Redesigning a minibinder against Cmr5

The target is the CRISPR type III-B/RAMP module-associated protein Cmr5 from Caloranaerobacter azorensis.

Target sequence: MVYVVLIKWVIQMSSRRISHYIVKCMEVLDNINSEDNIVDNEGRIPREFNGYISSFGACIIQNGLLPAVAFFENKNANSQQDRRKLMKIILKVLDEETKENSLFQYLLKNKSEEKILRKEIINIVIALQQVIRTYELV

Starting binder sequence: SKLAEALTELLRKLREGKVGIEEGLEDFAKAAVDSGVTTEEFLSAADEAYEAAKRSNLSEAEVNRSGLLLVVAAHFFEDAKEEKARQ

This is the structural model for those sequences.
């Protein structure tokens, strides 16, 4: 009966696109420079990022992609952790070779593709929600 | 099983950074398809590998990572099966 549970779980993953983003998220978090990363020198993630990932996803749905990204890139926010790091990670997962320094500027430059990019970013959020659990939270 | 042992070894190599994650999973999936492994056999081996990871001296985070990688491996295996079927 364990086989049935595993098979059911595989079928219930929303798309194989998410599996590829799971791999990309793991690679980015394992390899990105510590200054831009949410993973510390001991391989741990501040537990606030679990909530930030979920809040970002909800904000996209409620307020739209560009307002959500702008809100999370606000350098004057009083959050306990720097939420802009989350935006930089999502940008690297979305386009590893981009020369843009912010997800907001990337979206403005590619505004004609905003509907497609919204769907891709939501898939990245889903993947990150899974991947963050593979790190120790502090 | 031999397949479960091979999956356990792949997970170890991935944990130790000895092979890239995408490359390791894709190569394993293609080899399994080329060897005639069925979906039932692959999922059974994946479950056995996950149970072995739980019995190991791995942290909860490492066991979670193993489980997530095994699900991804199953998706890569099905992709490789579909690609071969189109040839």

All structures and shifts in binding described here are computed predictions, unconfirmed by measurement.

What does V72T do to the starting binder, whose Val72, on its fourth helix, rests against target Ser19 and Ile22? It is expected to hurt. Threonine only grazes those residues and target Val23. It is about valine's size, so the likely problem is a hydroxyl where a nonpolar methyl fits better.

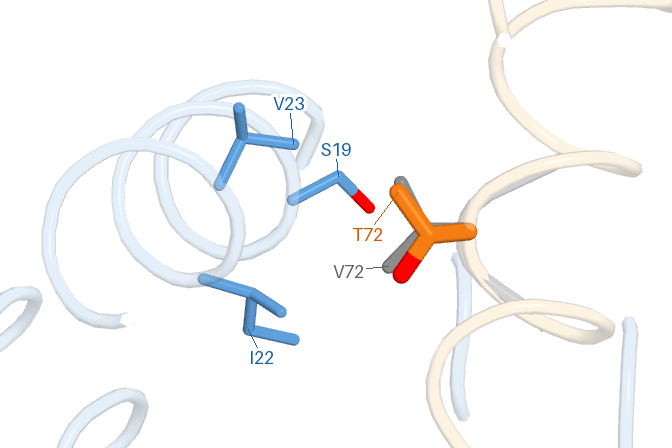
V72T beside Ser19, Ile22 and Val23, with the old side chain gray, the new one orange and these target residues blue. In every panel, a dashed line is a polar contact in that particular model; the discussion ignores those that don't recur across predictions.

Binder Arg65 lies against target Met26 and Thr134, hydrogen-bonds to the latter and forms a salt bridge with target Asp30. How does R65M fare? Computed binding goes down sharply, and the mutant cannot be placed reliably. Methionine mimics arginine's greasy stalk, so the missing charged, hydrogen-bonding tip probably matters.

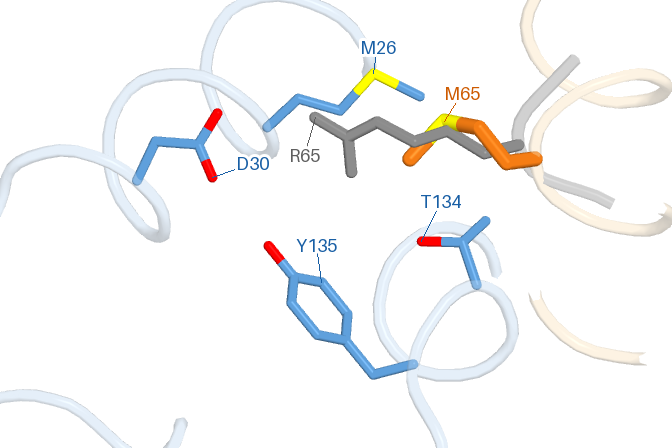
R65M with target Met26, Asp30, Thr134 and Tyr135.

What about R65H together with L43I and V72L, which also alters the binder leucine touching target Ile7 and the valine beside target Ser19 and Ile22? This mutant is far less likely to bind, by the model, and its position is uncertain. Histidine is shorter than arginine and mostly neutral, though any of the changes could contribute.

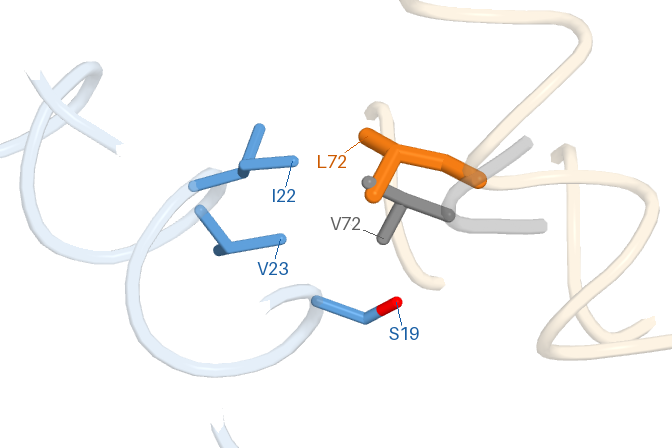
V72L with target Ser19, Ile22 and Val23.

Binder Ala61 touches target Tyr135, binder Leu68 nestles among target Ile22, Met26, Gln130, Val131 and Thr134, and binder Glu78 brushes target Arg16. What follows from A61S, L68E and E78D? They are predicted to destabilize the complex greatly, leaving no dependable structure. Burying glutamate's charge in a largely nonpolar pocket is the leading suspect.

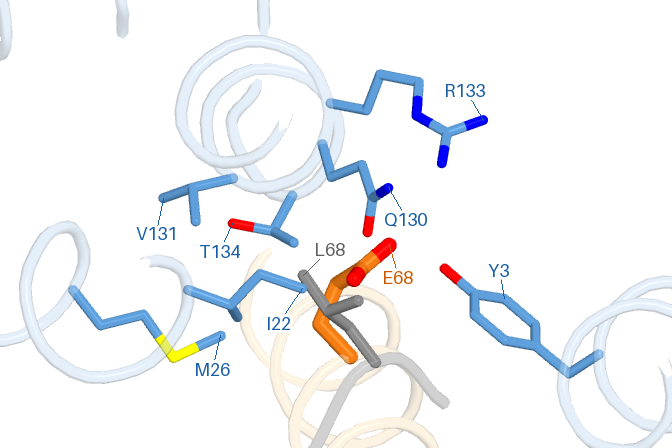
L68E among target Ile22, Met26, Gln130, Val131 and Thr134.

How does L69K affect the binder, whose Leu69 leans on target Met26? Computed binding drops steeply. Lysine still touches that methionine, but binder Arg65 loses both its contact there and its salt bridge to target Asp30. A second positive charge one helical turn away may push the arginine aside.

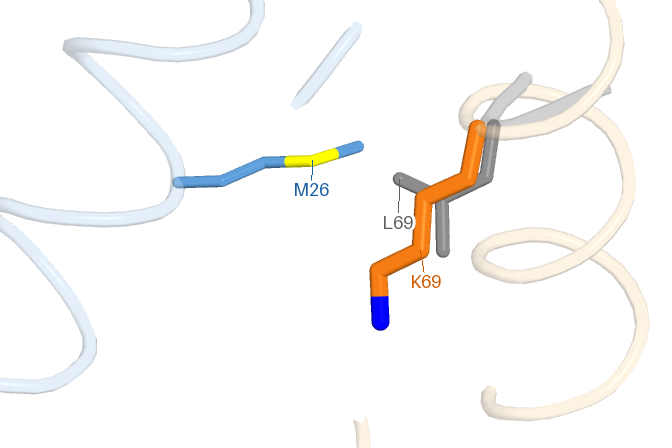
L69K with target Met26.

Binder Val71 contacts target Trp9 and Met13, binder Val72 meets target Ser19 and Ile22, and binder Glu82 pairs with target Arg16. What do V71L, V72I and E82D bring? They are expected to hurt badly. On the binder, Ile72 keeps its partners, Leu71 retains only the tryptophan, Asp82 loses the salt bridge and His75 loses its hydrogen bonds. Aspartate may be too short, and the added bulk may displace the helix.

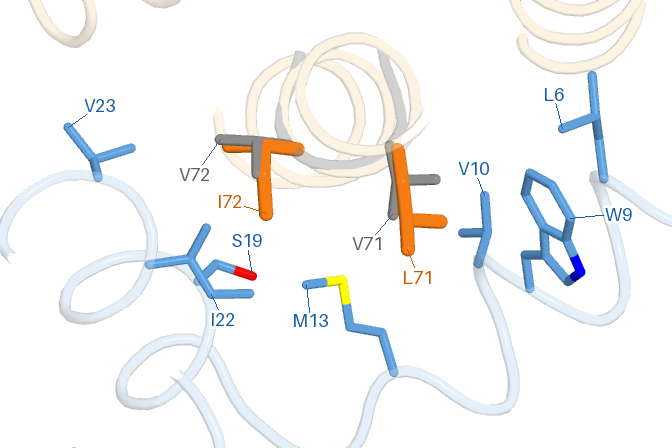
V71L and V72I with target Trp9, Met13, Ser19 and Ile22.

Binder Ile21 covers target Val23, Met26 and Glu27, while binder Asp47 touches target Val2. What if I21D and D47Y accompany R65D, at the arginine paired with target Asp30? The model finds binding much less likely and settles on no clear arrangement. Both new aspartates would face acidic target residues, so repulsion is plausible.

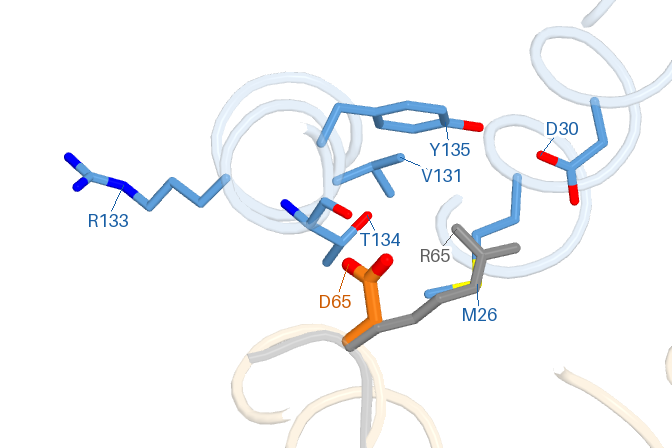
R65D laid onto the earlier design's pose, near target Met26, Asp30 and Thr134.

What happens with I21V, L68E and L69I, which replace three binder residues touching target Met26? Computed binding falls a long way, with no trustworthy placement. Two changes are conservative, which again casts suspicion on glutamate in the pocket without isolating it.

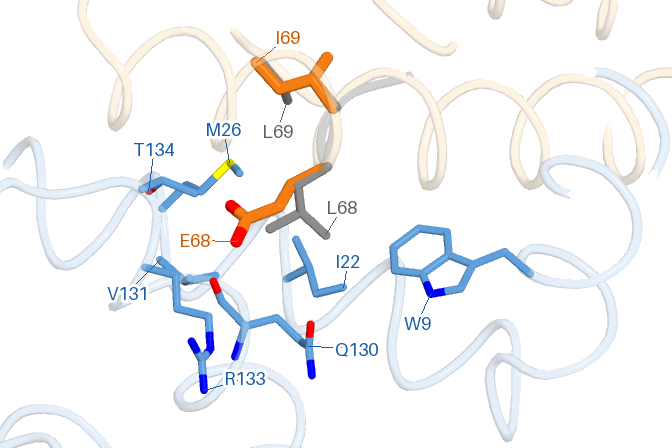
L68E and L69I laid onto the earlier design's pose, near target Ile22, Met26, Val131 and Thr134.

Binder Glu22 makes a backbone hydrogen bond to target Glu27, and their side chains lie close. What is the effect of E22K? It is predicted to stabilize the complex, and the mutant replaces the start as the best design so far. Lysine keeps the backbone bond and forms no salt bridge, so relief of charge repulsion is the likely benefit. Elsewhere, binder Phe76 gains contact with target Val23, while contacts with target Ile7 and Val10 are lost.

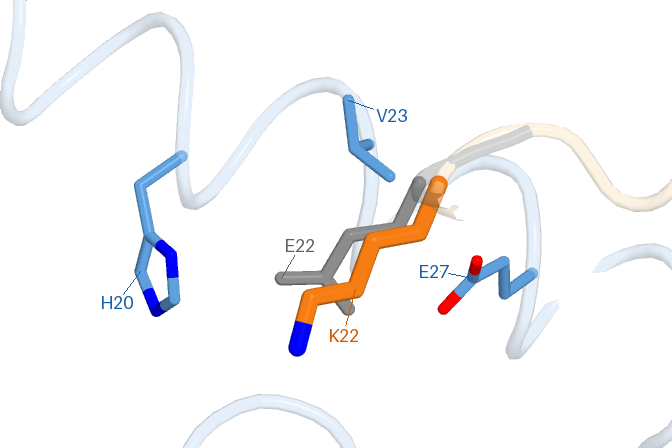
E22K with target His20, Val23 and Glu27.

With E22K carried forward, binder Arg65 still holds target Met26 and Thr134, binder Glu40 skims target Val2, and binder Val71 has no lasting partner. How do E40Q, R65V and V71I turn out? They are expected to hurt greatly, and the binding geometry is unresolved. Valine lacks arginine's reach and charge, which may account for much of this.

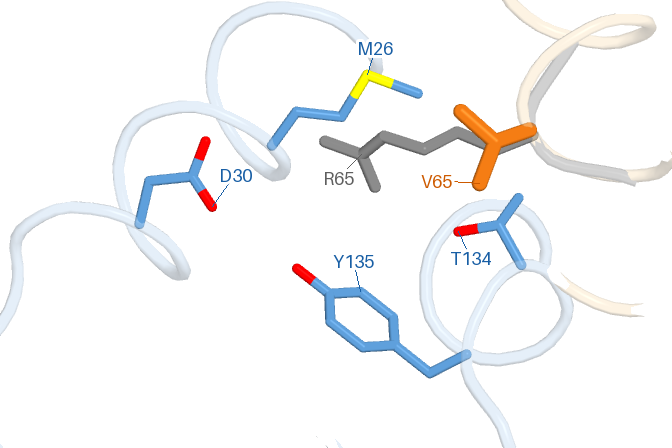
R65V with target Met26, Asp30, Thr134 and Tyr135.

And R65Y alone, which puts an aromatic ring where arginine meets target Met26 and Thr134? Computed binding plunges, and no convincing complex emerges. Size and a hydroxyl apparently cannot substitute for a flexible, positively charged side chain.

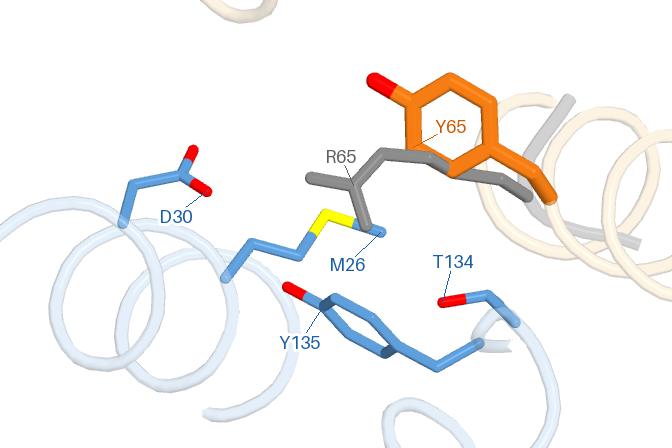
R65Y with target Met26, Asp30, Thr134 and Tyr135.

What comes of R65Q, L68F and A74V, changing that arginine, the pocket leucine and a binder alanine against target Trp9? The combination is predicted to destabilize the complex severely, leaving its contacts uncertain. Glutamine is uncharged and phenylalanine may crowd the pocket, but their effects cannot be separated.

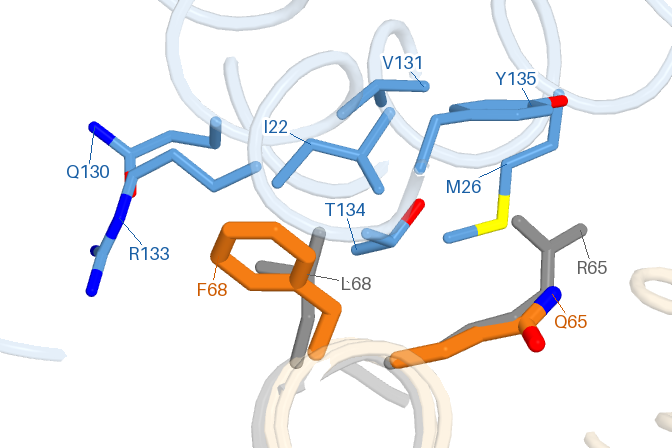
L68F and R65Q laid onto the earlier design's pose, near target Ile22, Met26, Val131 and Thr134.

What does A61F do where the binder's small Ala61 touches target Tyr135? Computed binding stays about level, so the change is not kept. The ring spreads across target Thr134, Tyr135 and Glu136, but binder Arg65 loses its hydrogen bond to the threonine, perhaps cancelling the gain.

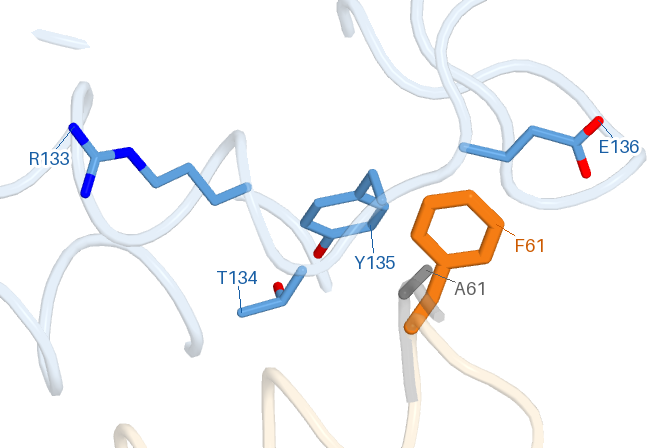
A61F with target Arg133, Thr134, Tyr135 and Glu136.

Binder Thr39, on the third helix, has no persistent contact with the target. How does T39D compare? It is expected to make little difference and is left behind. Although the binder shifts, aspartate also finds no partner, which probably explains the indifference.

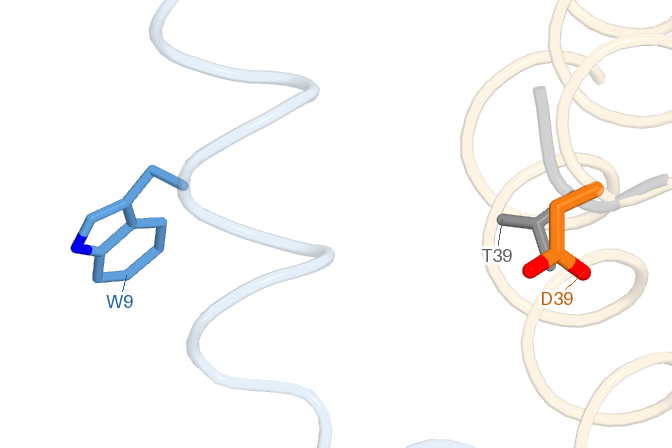
T39D with target Trp9.

Binder His75 now touches target Trp9, Ser15, Arg16 and Ser19, hydrogen-bonding to Ser19 and the target's Met13 backbone, while binder Asp79 forms a salt bridge with target Arg16. What if H75D and D79E join A61F, beside target Tyr135? Computed binding goes up, and all three enter the best design so far.

The binder shifts, with its Asp75 against target Arg16 and hydrogen-bonded to target Ser19, its Glu79 hydrogen-bonded to target His20, and its Phe61 on target Thr134 and Tyr135. Hydrogen bonds from binder Lys22, Asn64 and Arg65 disappear. Since A61F alone is neutral, the gain plausibly involves the acids suiting this basic patch, though neither can be credited individually.

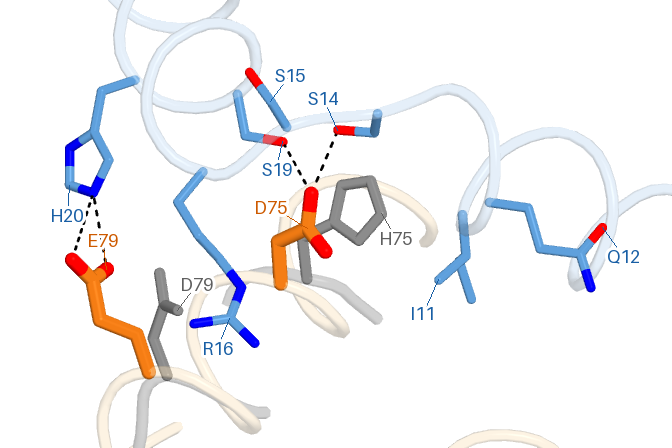
H75D and D79E with target Ser15, Arg16, Ser19 and His20.

In this design, binder Leu25 grazes target Val23, binder Lys54 has no steady partner, and binder Asp75 meets target Arg16 and Ser19. Where do L25P, K54W and D75S lead? The mutant is less likely to bind, by the model. Serine keeps the hydrogen bond to target Ser19 but leaves the arginine, and proline may distort the binder's second helix.

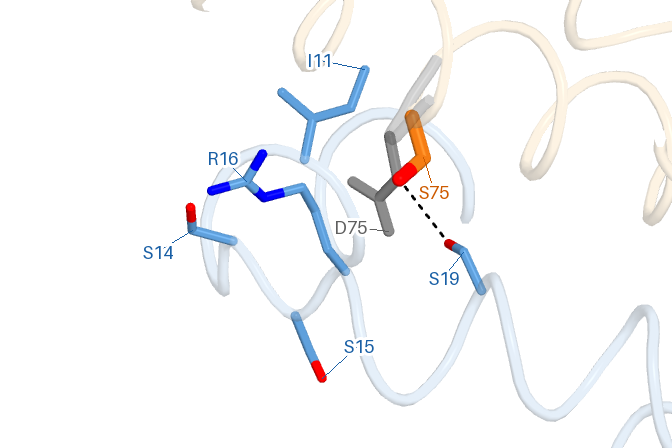
D75S with target Ser15, Arg16 and Ser19.

What about D75E, lengthening the acid beside target Arg16 and Ser19? Predicted binding is essentially unchanged, and aspartate stays. Glutamate touches only the serine and makes no hydrogen bond to it, suggesting that charge may count for more here than exact contacts.

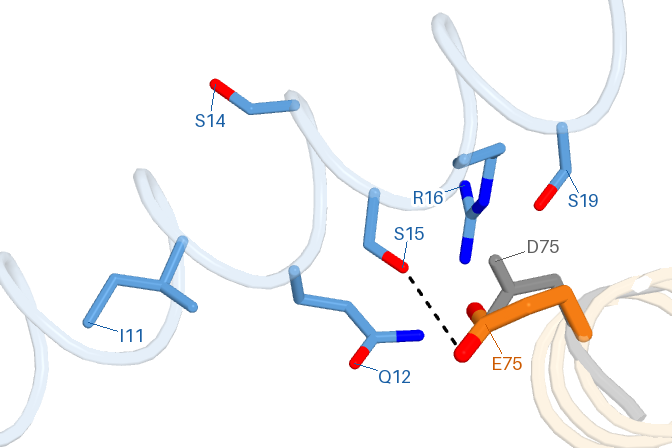
D75E with target Ser15, Arg16 and Ser19.

How do A46I, V71W and D75Y fare, replacing that same aspartate, the binder's unengaged Ala46 and its Val71, which brushes target Ile7 and Ile11? They are expected to hurt. Tyrosine lies against target Ser14, Arg16 and Ser19 and hydrogen-bonds to the target backbone at Val10 and Ser14, while the other new residues find no stable partners. These contacts do not explain the decline, although the lost charge might contribute.

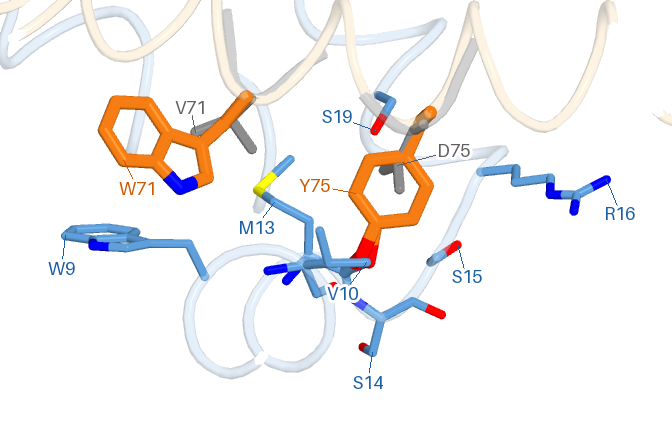
D75Y and V71W with target Val10, Ser14, Arg16 and Ser19.

Binder Leu68 still fills its pocket between target Ile22, Met26, Gln130, Val131 and Thr134, whereas binder Glu51 and Ala74 make no lasting contact. What do E51Q, L68A and A74S do? They are predicted to destabilize the complex. Binder Ala68 scarcely reaches target Met26 and Thr134, so an underfilled pocket is the likeliest cause.

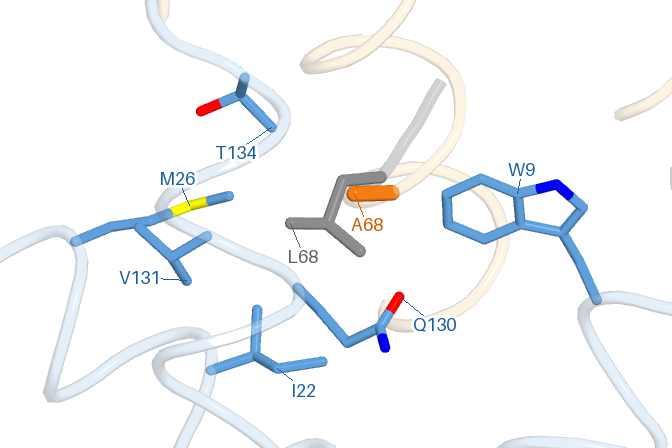
L68A with target Ile22, Met26, Gln130, Val131 and Thr134.

The best design overall carries E22K, A61F, H75D and D79E. By the model, it is far more likely to bind than the start, and its interface is predicted with confidence.

Final binder sequence: SKLAEALTELLRKLREGKVGIKEGLEDFAKAAVDSGVTTEEFLSAADEAYEAAKRSNLSEFEVNRSGLLLVVAADFFEEAKEEKARQ

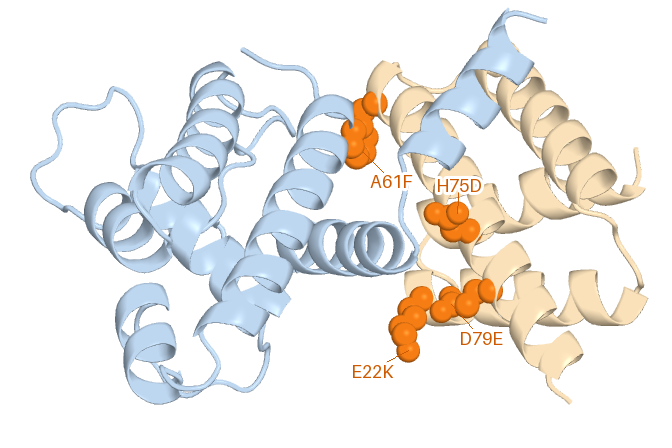
The final complex, with the target pale blue, the binder pale orange and the side chains changed by E22K, A61F, H75D and D79E as orange spheres.

Against this target, the predictions favor an interface carried by the binder's fourth helix, with a snug nonpolar center. Binder Leu68 fills the pocket, binder Ile21 and Leu69 cover target Met26, and binder Val72 and Phe76 lie along target Ser19, His20, Ile22 and Val23. Binder position 65 calls for arginine, which can both lean on target Met26 and reach target Asp30; every mutant replacing it is predicted to bind far less well.

Around that center, the predictions favor complementary charge: lysine at binder position 22 near target Glu27, and acids toward target Arg16 and His20, namely aspartate or glutamate at binder position 75 and glutamate at 79 and 82, although the case for these acids rests mostly on combined changes. Binder position 61 accepts alanine or phenylalanine. The things to avoid are charge or added polarity in the nonpolar center, an acid facing target Glu27, and probably any marked change of size at binder position 68.